# Designing a nanobody against KefG

The target was KefG, the glutathione-regulated potassium-efflux system ancillary protein of Escherichia coli.

Target sequence: MMSQPAKVLLLYAHPESQDSVANRVLLKPATQLSNVTVHDLYAHYPDFFIDIPREQALLREHEVIVFQHPLYTYSCPALLKEWLDRVLSRGFASGPGGNQLAGKYWRSVITTGEPESAYRYDALNRYPMSDVLRPFELAAGMCRMHWLSPIIIYWARRQSAQELASHARAYGDWLANPLSPGGR

Starting nanobody, numbered sequentially along the chain: DVQLVESGGGLVQPGGSLRLSCAASGFTVSTGLLGWFRQAPGKEREFIGAIFWSLDLTYYADSEQGRFTISRDNSKNTLYLQMNSLRPEDTAVYYCAKGTRNTAATFRKGSDLYWGQGTLVTVSS

Backbone model:
């Protein structure tokens, strides 16, 4: 029986972090956990000049990689895309010899500006959120990572404080022991 | 070259208030945690609280009774500790500390932190 929970690297990407109540409420429990490293990408790389060897070292040190960000233009903030393109390189994450992430876990944690009902084939966005997030699922597969079901906070600006607190509790409970049988 | 300079310590009467400052230089404060510890005479260093700077998220020791408030001024790279309703038991040297790779939990253990020189707070009539 392991005496310590799996190590989590939480990559947080929000260019306007002070404006996101939902993301800040979710981060509160995460920053209190000893097994969770919160890595604020925009605070570290405001000029988009990413230290690739350092990011790859961080990835090697953790078993569970969490990508927490708003849904921007049906995807992610620009710096996270840059990070993905530069850090998940051939020879590290994929391709010959690129097995450094194999067997690790990927979980997306996403806030949206629209309700869940807007993500249906007969609704405004025409596709369910699983289709919108397919590129990330494919990226996890390319890295030979296990894709965990995303956590989605729909219509984040309309969530009550009580609803956000409930999401934050569930998120913190999962982060504290993310690879327990019930937490996968 | 990380430097943390505490100021604002001094003599204060019981029931009084005091605000400590910690000016940070030699690193970007936007990454990681800054926080406060204290060490009373004959006791081990005790965690008070910390802030995850870029997120403006604060954390306090479980023993904290709501008398102390941590805040920051991003434009001045300065961490504050507002202490209210001071008691003689609060007499200690107060230290500012910086962690770059710590979680809040590992920060409170005091390992691998950069430390200031401390500022003395004496609560006495």
């Amino acid at each position: 029986m392991m005496s310590q929970p799996a190590k989590v690297l939480l990559l947080y990407a929000h260019p306007e972090s002070q404006d996101s109540v939902a993301n800040r409420v979710l981060l509160k429990p995460a920053t209190q956990l000893s097994n969770v490293t919160v890595h604020d990408l925009y605070a570290h790389y405001p000029d988009f000049f990413i230290d690739i060897p350092r990011e790859q070292a961080l990835l090697r040190e953790h078993e569970v990689i969490v990508f927490q960000h708003p849904l921007y233009t049906y995807s992610c903030p620009a710096l996270l895309k840059e990070w993905l393109d530069r850090v998940l390189s051939r020879g590290f994450a994929s391709g010959p010899g690129g097995n450094q992430l194999a067997g690790k876990y990927w979980r997306s944690v996403i806030t949206t500006g629209e309700p869940e009902s807007a993500y249906r084939y007969d609704a405004l966005n025409r596709y369910p959120m699983s289709d919108v997030l397919r590129p990330f699922e494919l990226a996890a597969g390319m890295c030979r990572m296990h894709w965990l079901s995303p956590i989605i906070i729909y219509w984040a600006r309309r969530q009550s404080a009580q609803e956000l607190a409930s999401h934050a509790r569930a998120y913190g409970d999962w982060l504290a022991n993310p690879l327990s049988p019930g937490g996968r | 070259d990380v430097q943390l300079v505490e100021s604002g310590g001094g003599l204060v009467q019981p029931g009084g208030s005091l605000r400590l400052s910690c000016a940070a230089s030699g690193f970007t404060v936007s990454t990681g945690l800054l926080g406060w510890f204290r060490q009373a005479p004959g006791k081990e260093r005790e965690f008070i609280g910390a802030i995850f700077w870029s997120l403006d998220l604060t954390y306090y020791a479980d023993s904290e009774q709501g008398r102390f408030t941590i805040s920051r001024d991003n434009s001045k790279n300065t961490l504050y500790l507002q202490m209210n309703s001071l008691r003689p038991e609060d007499t200690a040297v107060y230290y500012c500390a910086k962690g770059t790779r710590n979680t809040a939990a590992t920060f409170r253990k005091g390992s691998d932190l950069y430390w200031g020189q401390g500022t003395l707070v004496t609560v006495s009539s």

All structures and binding outcomes here were computed, and none was measured.

## Round 1: F52D, Y59D

Two aromatic CDR2 residues became aspartate. F52 had rested against target T31 and V38, while Y59 had contacted target K28, T31 and Q32, with a hydrogen bond to that threonine. For this variant, predicted binding deteriorated sharply, and the starting design remained the reference. No reliable complex emerged, probably because short, charged side chains could not replace the packing of the rings.

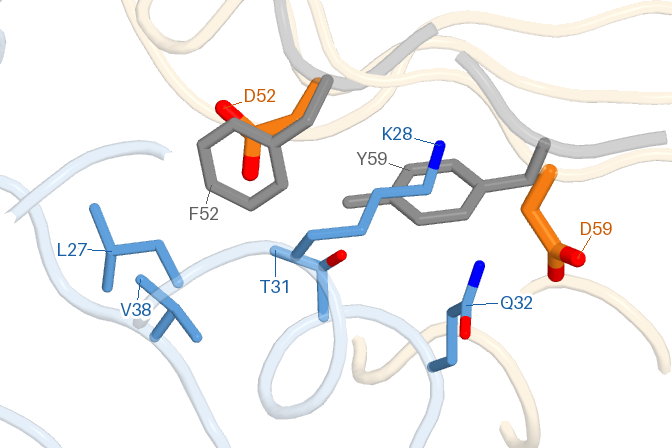
Binder Y59D and F52D near target K28, T31, Q32 and V38, with old side chains gray, new ones orange and target residues blue. Here and below, any dashes link polar atoms that lie close in one sampled model; only those that persist from model to model count as bonds in the text.

## Round 2: T31Y, F52Q, D56Q

Binder T31 in CDR1 had touched target A43 and H44. In CDR2, F52 had covered target T31 and V38, and D56 had grazed target R24. Following these mutations, the nanobody was predicted to bind much more weakly. Y31 kept only target H44, Q52 scarcely reached target V38, and Q56 made no lasting contact. Thinner packing across these sites was a plausible cause.

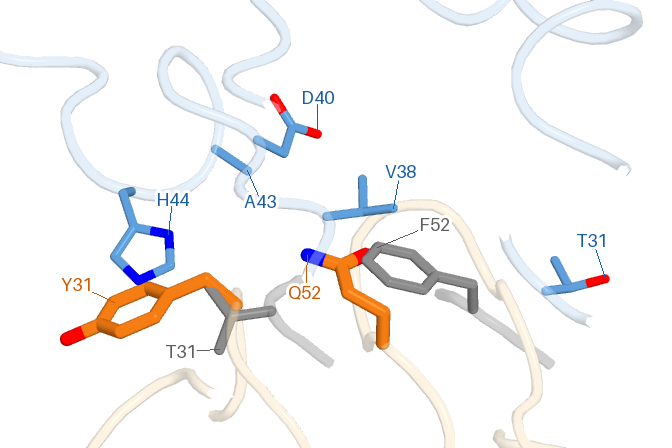
Binder T31Y and F52Q with target T31, V38, A43 and H44.

## Round 3: T31R, D56G, A104L

Binder T31 had leaned on target A43 and H44, and D56 had brushed target R24. A104 in CDR3 had touched target Q32 and shared a backbone hydrogen bond with target T31. Introduced into the reference, the mutations produced a large loss in modelled binding. The binder could not be placed reliably, leaving added bulk or a looser CDR2 as possible explanations.

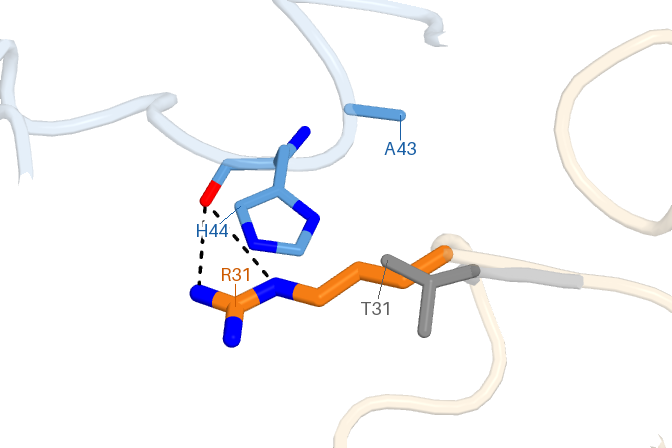
Binder T31R beside target A43 and H44.

## Round 4: L57F

L57 in CDR2 had lain against L27 and K28 on a target helix. The computed effect of L57F on binding was favorable, and the variant became the reference. F57 kept both contacts and also reached target R24 and T31, although the backbone hydrogen bond from binder T58 to target K28 disappeared. The broader ring probably buried more of the helix surface.

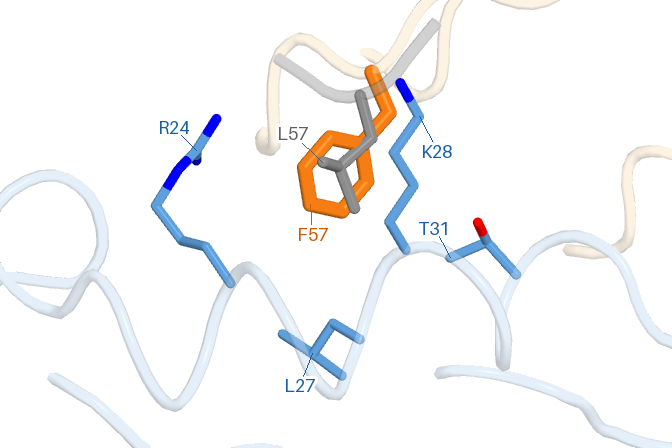
Binder L57F with target R24, L27, K28 and T31.

## Round 5: A104V

A104 in CDR3 had contacted target Q32 and bonded backbone to backbone with target T31. For the A104V variant, predicted binding persisted essentially unchanged, so the reference kept alanine. Valine only grazed target T31. The contacts did not explain why losing the hydrogen bond cost so little.

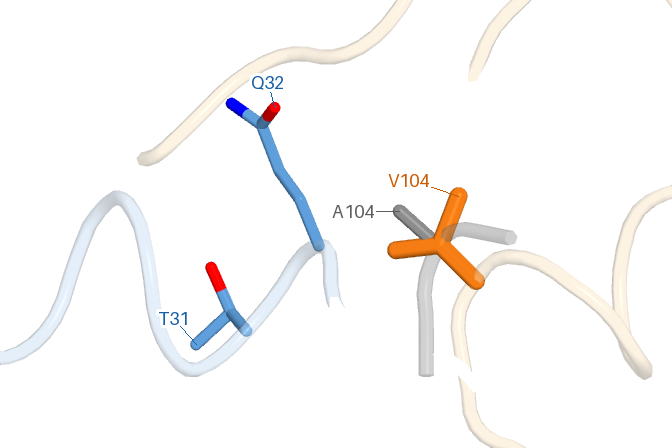
Binder A104V beside target T31 and Q32.

## Round 6: S54P, F57N, T106S

In CDR2, S54 had hydrogen-bonded to target D40, and F57 had spanned target R24, L27, K28 and T31. T106 in CDR3 had lightly touched target S34. Following the mutations, the nanobody was expected to bind far more weakly. No dependable pose was found. Proline lacks serine's hydroxyl and constrains the backbone, while asparagine offers little nonpolar surface, so either could have hurt.

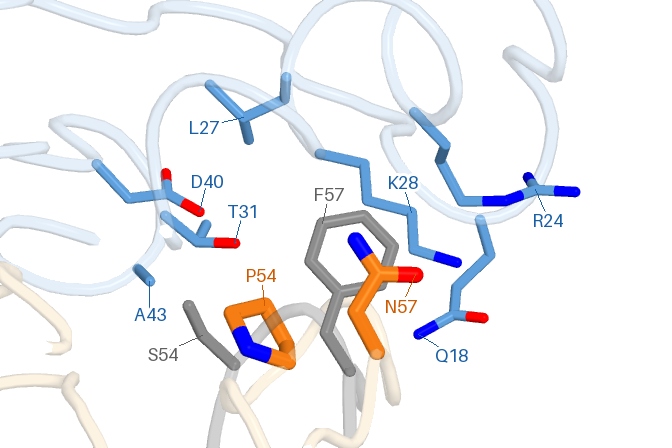
Binder F57N and S54P with target Q18, R24, L27, K28 and D40.

## Round 7: L33I, R108K

Neither binder L33 in CDR1 nor binder R108 in CDR3 had been in steady contact with the target. Introduced together, the mutations produced a gain in predicted binding, and both entered the reference. The new residues made no steady contact either, but binder T58 regained its backbone hydrogen bond to target K28. An indirect adjustment of the loops may have helped, though neither mutation could be credited alone.

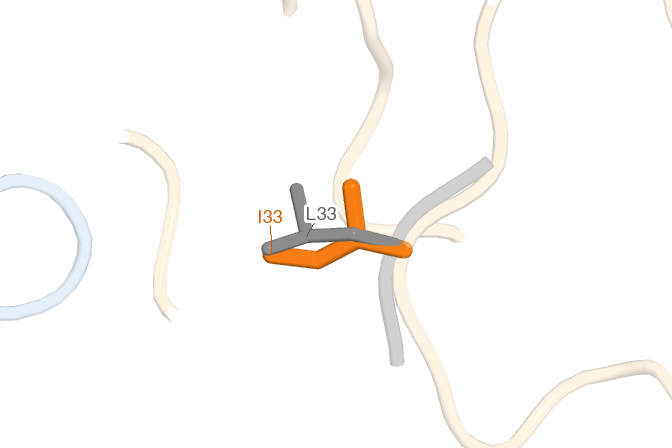
Binder L33I, with no target residue close enough to be drawn.

## Round 8: F57L, A105E, T106N

F57 had covered target R24, L27, K28 and T31, while A105 and T106 in CDR3 had both rested on target S34. The modelled effect on binding was strongly unfavorable. L57 no longer reached target R24, E105 stayed on target S34, and N106 lost contact.

Binder N102 gained a backbone hydrogen bond with target V38, and binder T103 met target T37. However, binder Y59 and A104 lost their hydrogen bonds to target T31, and Y59 left target K28. CDR3 seemed to have shifted toward the target strand at the expense of the helix.

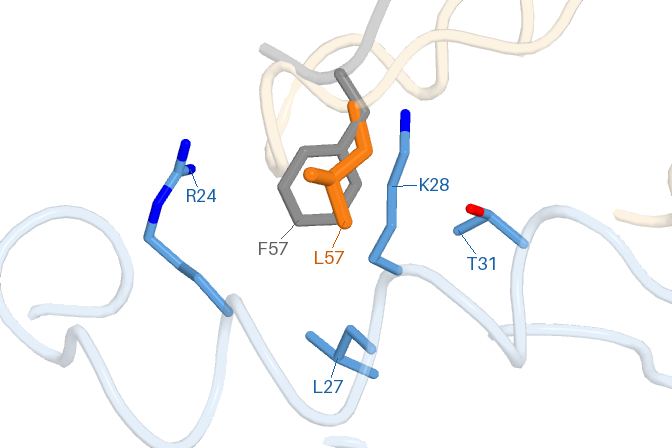
Binder F57L against target R24, L27, K28 and T31.

## Round 9: Y59S, R101N, T103H

Y59 had touched target K28 and Q32 and hydrogen-bonded to target T31. In CDR3, R101 had formed a salt bridge with target E61, and T103 had contacted target L33 and S34. For this variant, predicted binding deteriorated. S59 just reached target Q32, the salt bridge vanished, and binder A104 lost its backbone bond to target T31. H103 lay against target S34 and hydrogen-bonded to its backbone, apparently too little compensation.

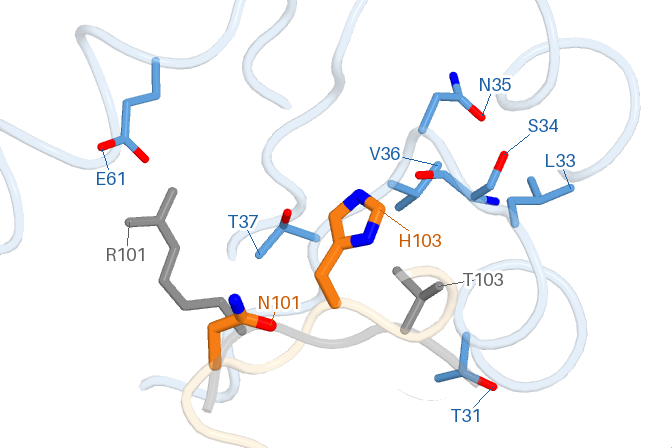
Binder T103H and R101N with target L33, S34, V36 and E61.

## Round 10: L55Y, Y59F, A105S

L55 in CDR2 had nestled against target Y12 and L27, with a backbone hydrogen bond to target R24. Y59 had engaged target K28, T31 and Q32, and A105 had touched target S34. Following the mutations, modelled binding was much weaker. No trustworthy complex was obtained. Crowding by Y55 or removal of the hydrogen-bonding hydroxyl at binder position 59 might have been responsible.

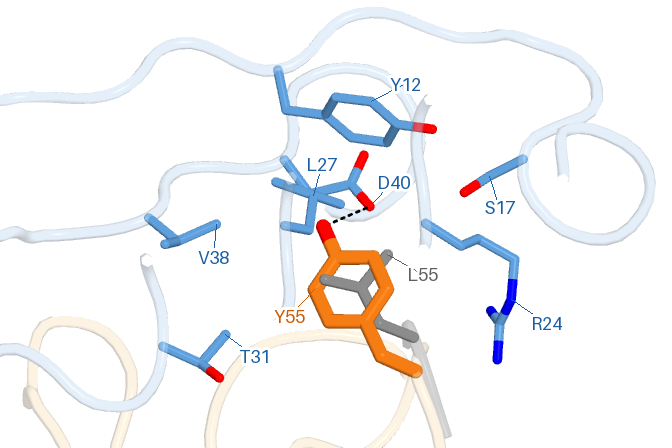
Binder L55Y among target Y12, R24, L27, V38 and D40.

## Round 11: L55F

L55, which had contacted target Y12 and L27 and bonded through its backbone to target R24, was mutated alone. Introduced into the reference, L55F produced a large loss in predicted binding. F55 kept those interactions and added target T31, V38 and D40, while binder Y59 came off target K28. Despite the extra contacts, the ring may have fitted poorly or shielded the charged target D40 from water.

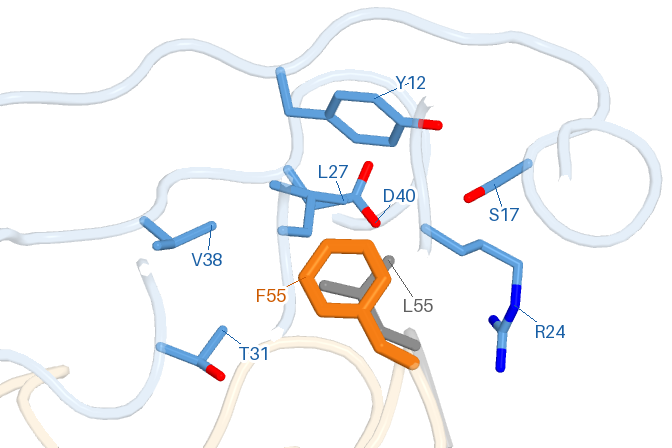
Binder L55F among target Y12, L27, T31, V38 and D40.

## Round 12: T31L, F57L, R101K

Binder T31 had touched target A43 and H44, F57 had lain along target R24, L27, K28 and T31, and R101 had paired with target E61. The computed effect on binding was markedly unfavorable. L31 kept its neighbors, but L57 held only target L27 and K28. K101, though still positive, formed no salt bridge. Both losses plausibly contributed.

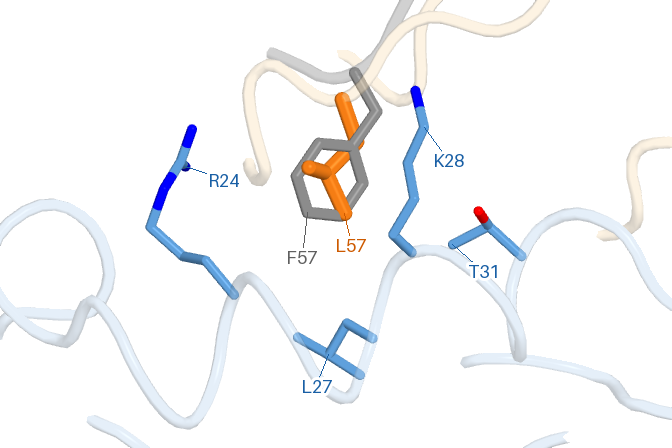
Binder F57L beside target R24, L27, K28 and T31.

## Round 13: F57D, R101N

F57 had covered target R24, L27, K28 and T31, and R101 had bridged to target E61. For this variant, predicted binding deteriorated severely. The pose was too uncertain to read. Despite the positive target residues nearby, aspartate was probably a poor substitute for a ring lying on leucine and the nonpolar stems of arginine and lysine. Removing the charge of binder R101 may have added to the loss.

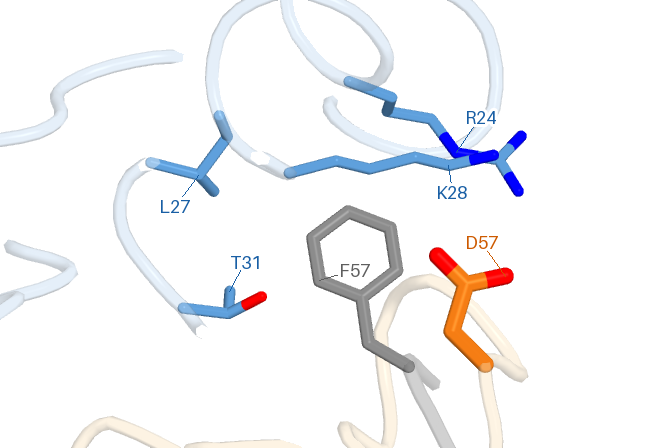
Binder F57D near target R24, L27, K28 and T31.

## Round 14: T28N, S30K, A104V

In CDR1, T28 had made no lasting contact and S30 had grazed target A43. A104 had shared a backbone hydrogen bond with target T31. Following these mutations, the nanobody was predicted to bind more strongly, and all three joined the reference.

N28 and K30 both brushed target A43. V104 kept the backbone bond and packed against target T31, which binder F57 no longer covered. Since A104V alone had been neutral in round 5, the gain may have depended on the CDR1 mutations or on the changed background.

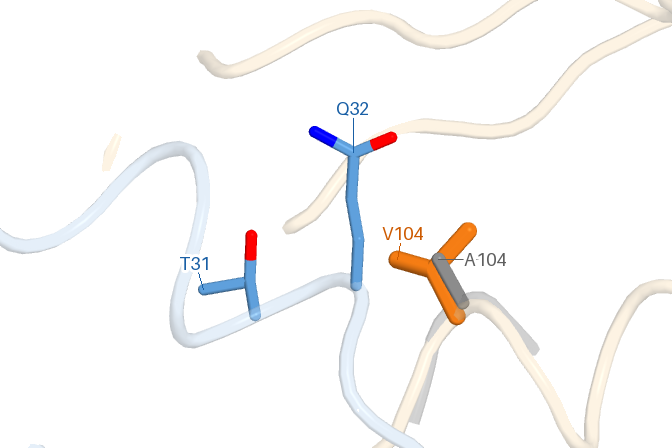
Binder A104V with target T31 and Q32.

## Round 15: Y59I

Y59 had rested on target K28 and Q32 and hydrogen-bonded to target T31. Introduced into the reference, Y59I produced a loss in modelled binding. I59 kept only target Q32, and binder T58 lost its bond to target K28, although binder F57 returned to target T31. Isoleucine probably lacked both the reach and the hydroxyl that suited this site.

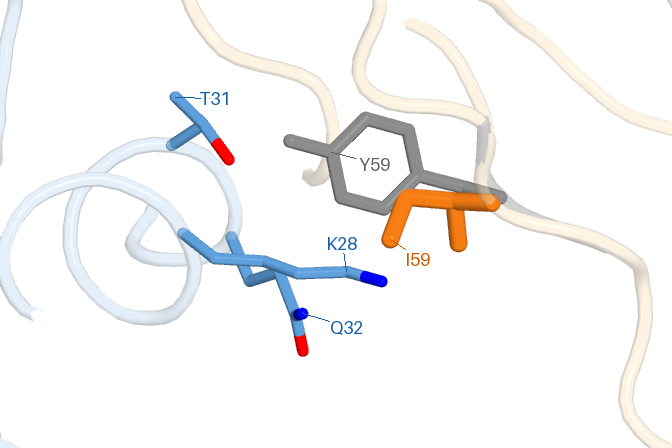
Binder Y59I beside target K28, T31 and Q32.

## Round 16: T31H, F57R, V104Y

Binder T31 had touched target H44, F57 had covered target R24, L27 and K28, and V104 had both packed against and backbone-bonded to target T31. The predicted effect on binding was heavily unfavorable. No convincing pose resulted. R57 may have been repelled by target R24 and K28, and Y104 may have been too large for so close an approach.

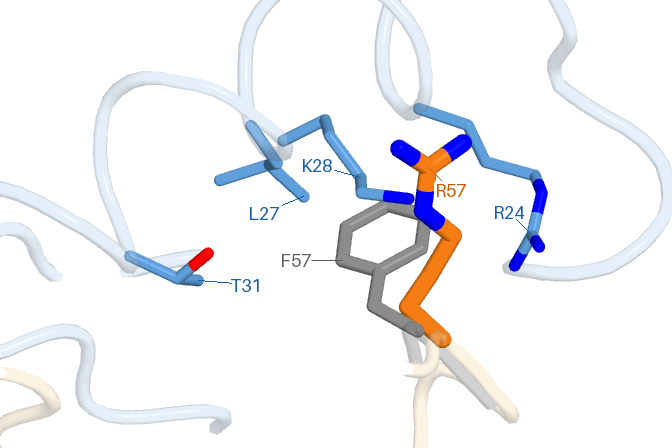
Binder F57R, laid onto the earlier design's pose, with target R24, L27, K28 and T31.

## Round 17: S54V

S54 had hydrogen-bonded to target D40 and, through its backbone, to target Q18. For the S54V variant, predicted binding deteriorated greatly. V54 kept the backbone bond and, like binder T31, now touched target A43, but the bond to target D40 was gone. Binder L55 also left target Y12, and binder T58 lost its bond to target K28. The serine hydroxyl probably helped seat the whole CDR2 loop.

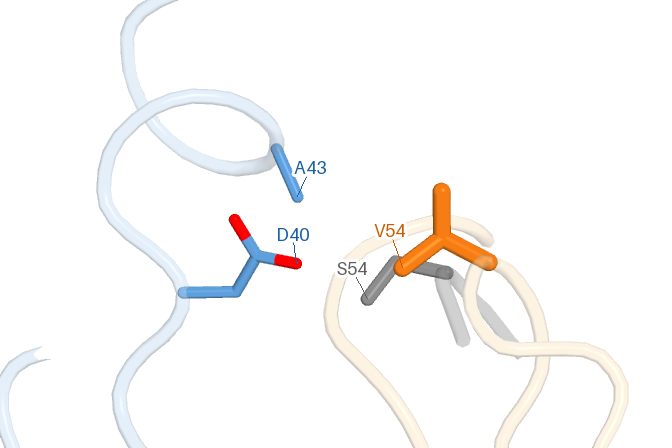
Binder S54V beside target D40 and A43.

## The final design

The best design was the round 14 variant, carrying T28N, S30K, L33I, L57F, A104V and R108K. It was predicted to bind far better than the start, and its interface was modelled with confidence.

Final sequence: DVQLVESGGGLVQPGGSLRLSCAASGFNVKTGILGWFRQAPGKEREFIGAIFWSLDFTYYADSEQGRFTISRDNSKNTLYLQMNSLRPEDTAVYYCAKGTRNTVATFKKGSDLYWGQGTLVTVSS

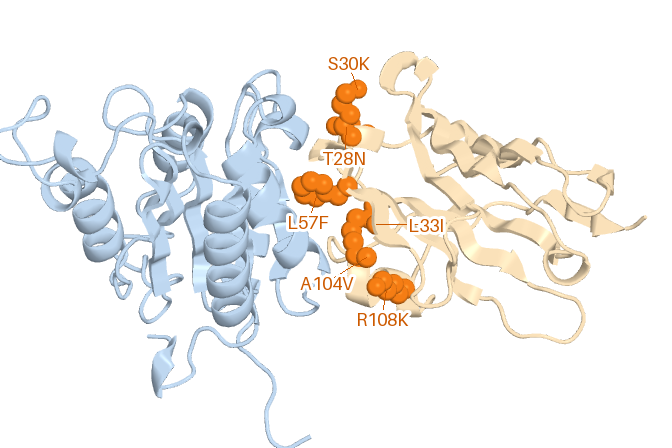
The whole final complex, with the target pale blue, the binder pale orange and side chains that differ from the start as orange spheres.

## What KefG wanted from a binder

The predictions favored an interface carried by CDR2. Single mutations gave the clearest evidence: serine at binder position 54 to hydrogen-bond with target D40, leucine at 55 against target Y12 and L27, phenylalanine at 57 across target R24, L27 and K28, and tyrosine at 59 to lie on the helix and bond to target T31. Binder F52, on target T31 and V38, also appeared worth keeping, although it was only changed alongside other residues.

In CDR3, the predictions favored compact alanine or valine at 104, near the backbone of target T31, with binder T103 and A105 against target S34. Every variant replacing binder R101 fared worse, but each carried other mutations, and its salt bridge was not among the final contacts. Conservative changes away from the interface could also improve predicted binding.

The predictions argued against aromatic bulk at binder position 55 and against replacements lacking a hydroxyl at 54 or 59. Less directly, the combined mutations argued against charged or amide side chains in place of the rings at 52 and 57.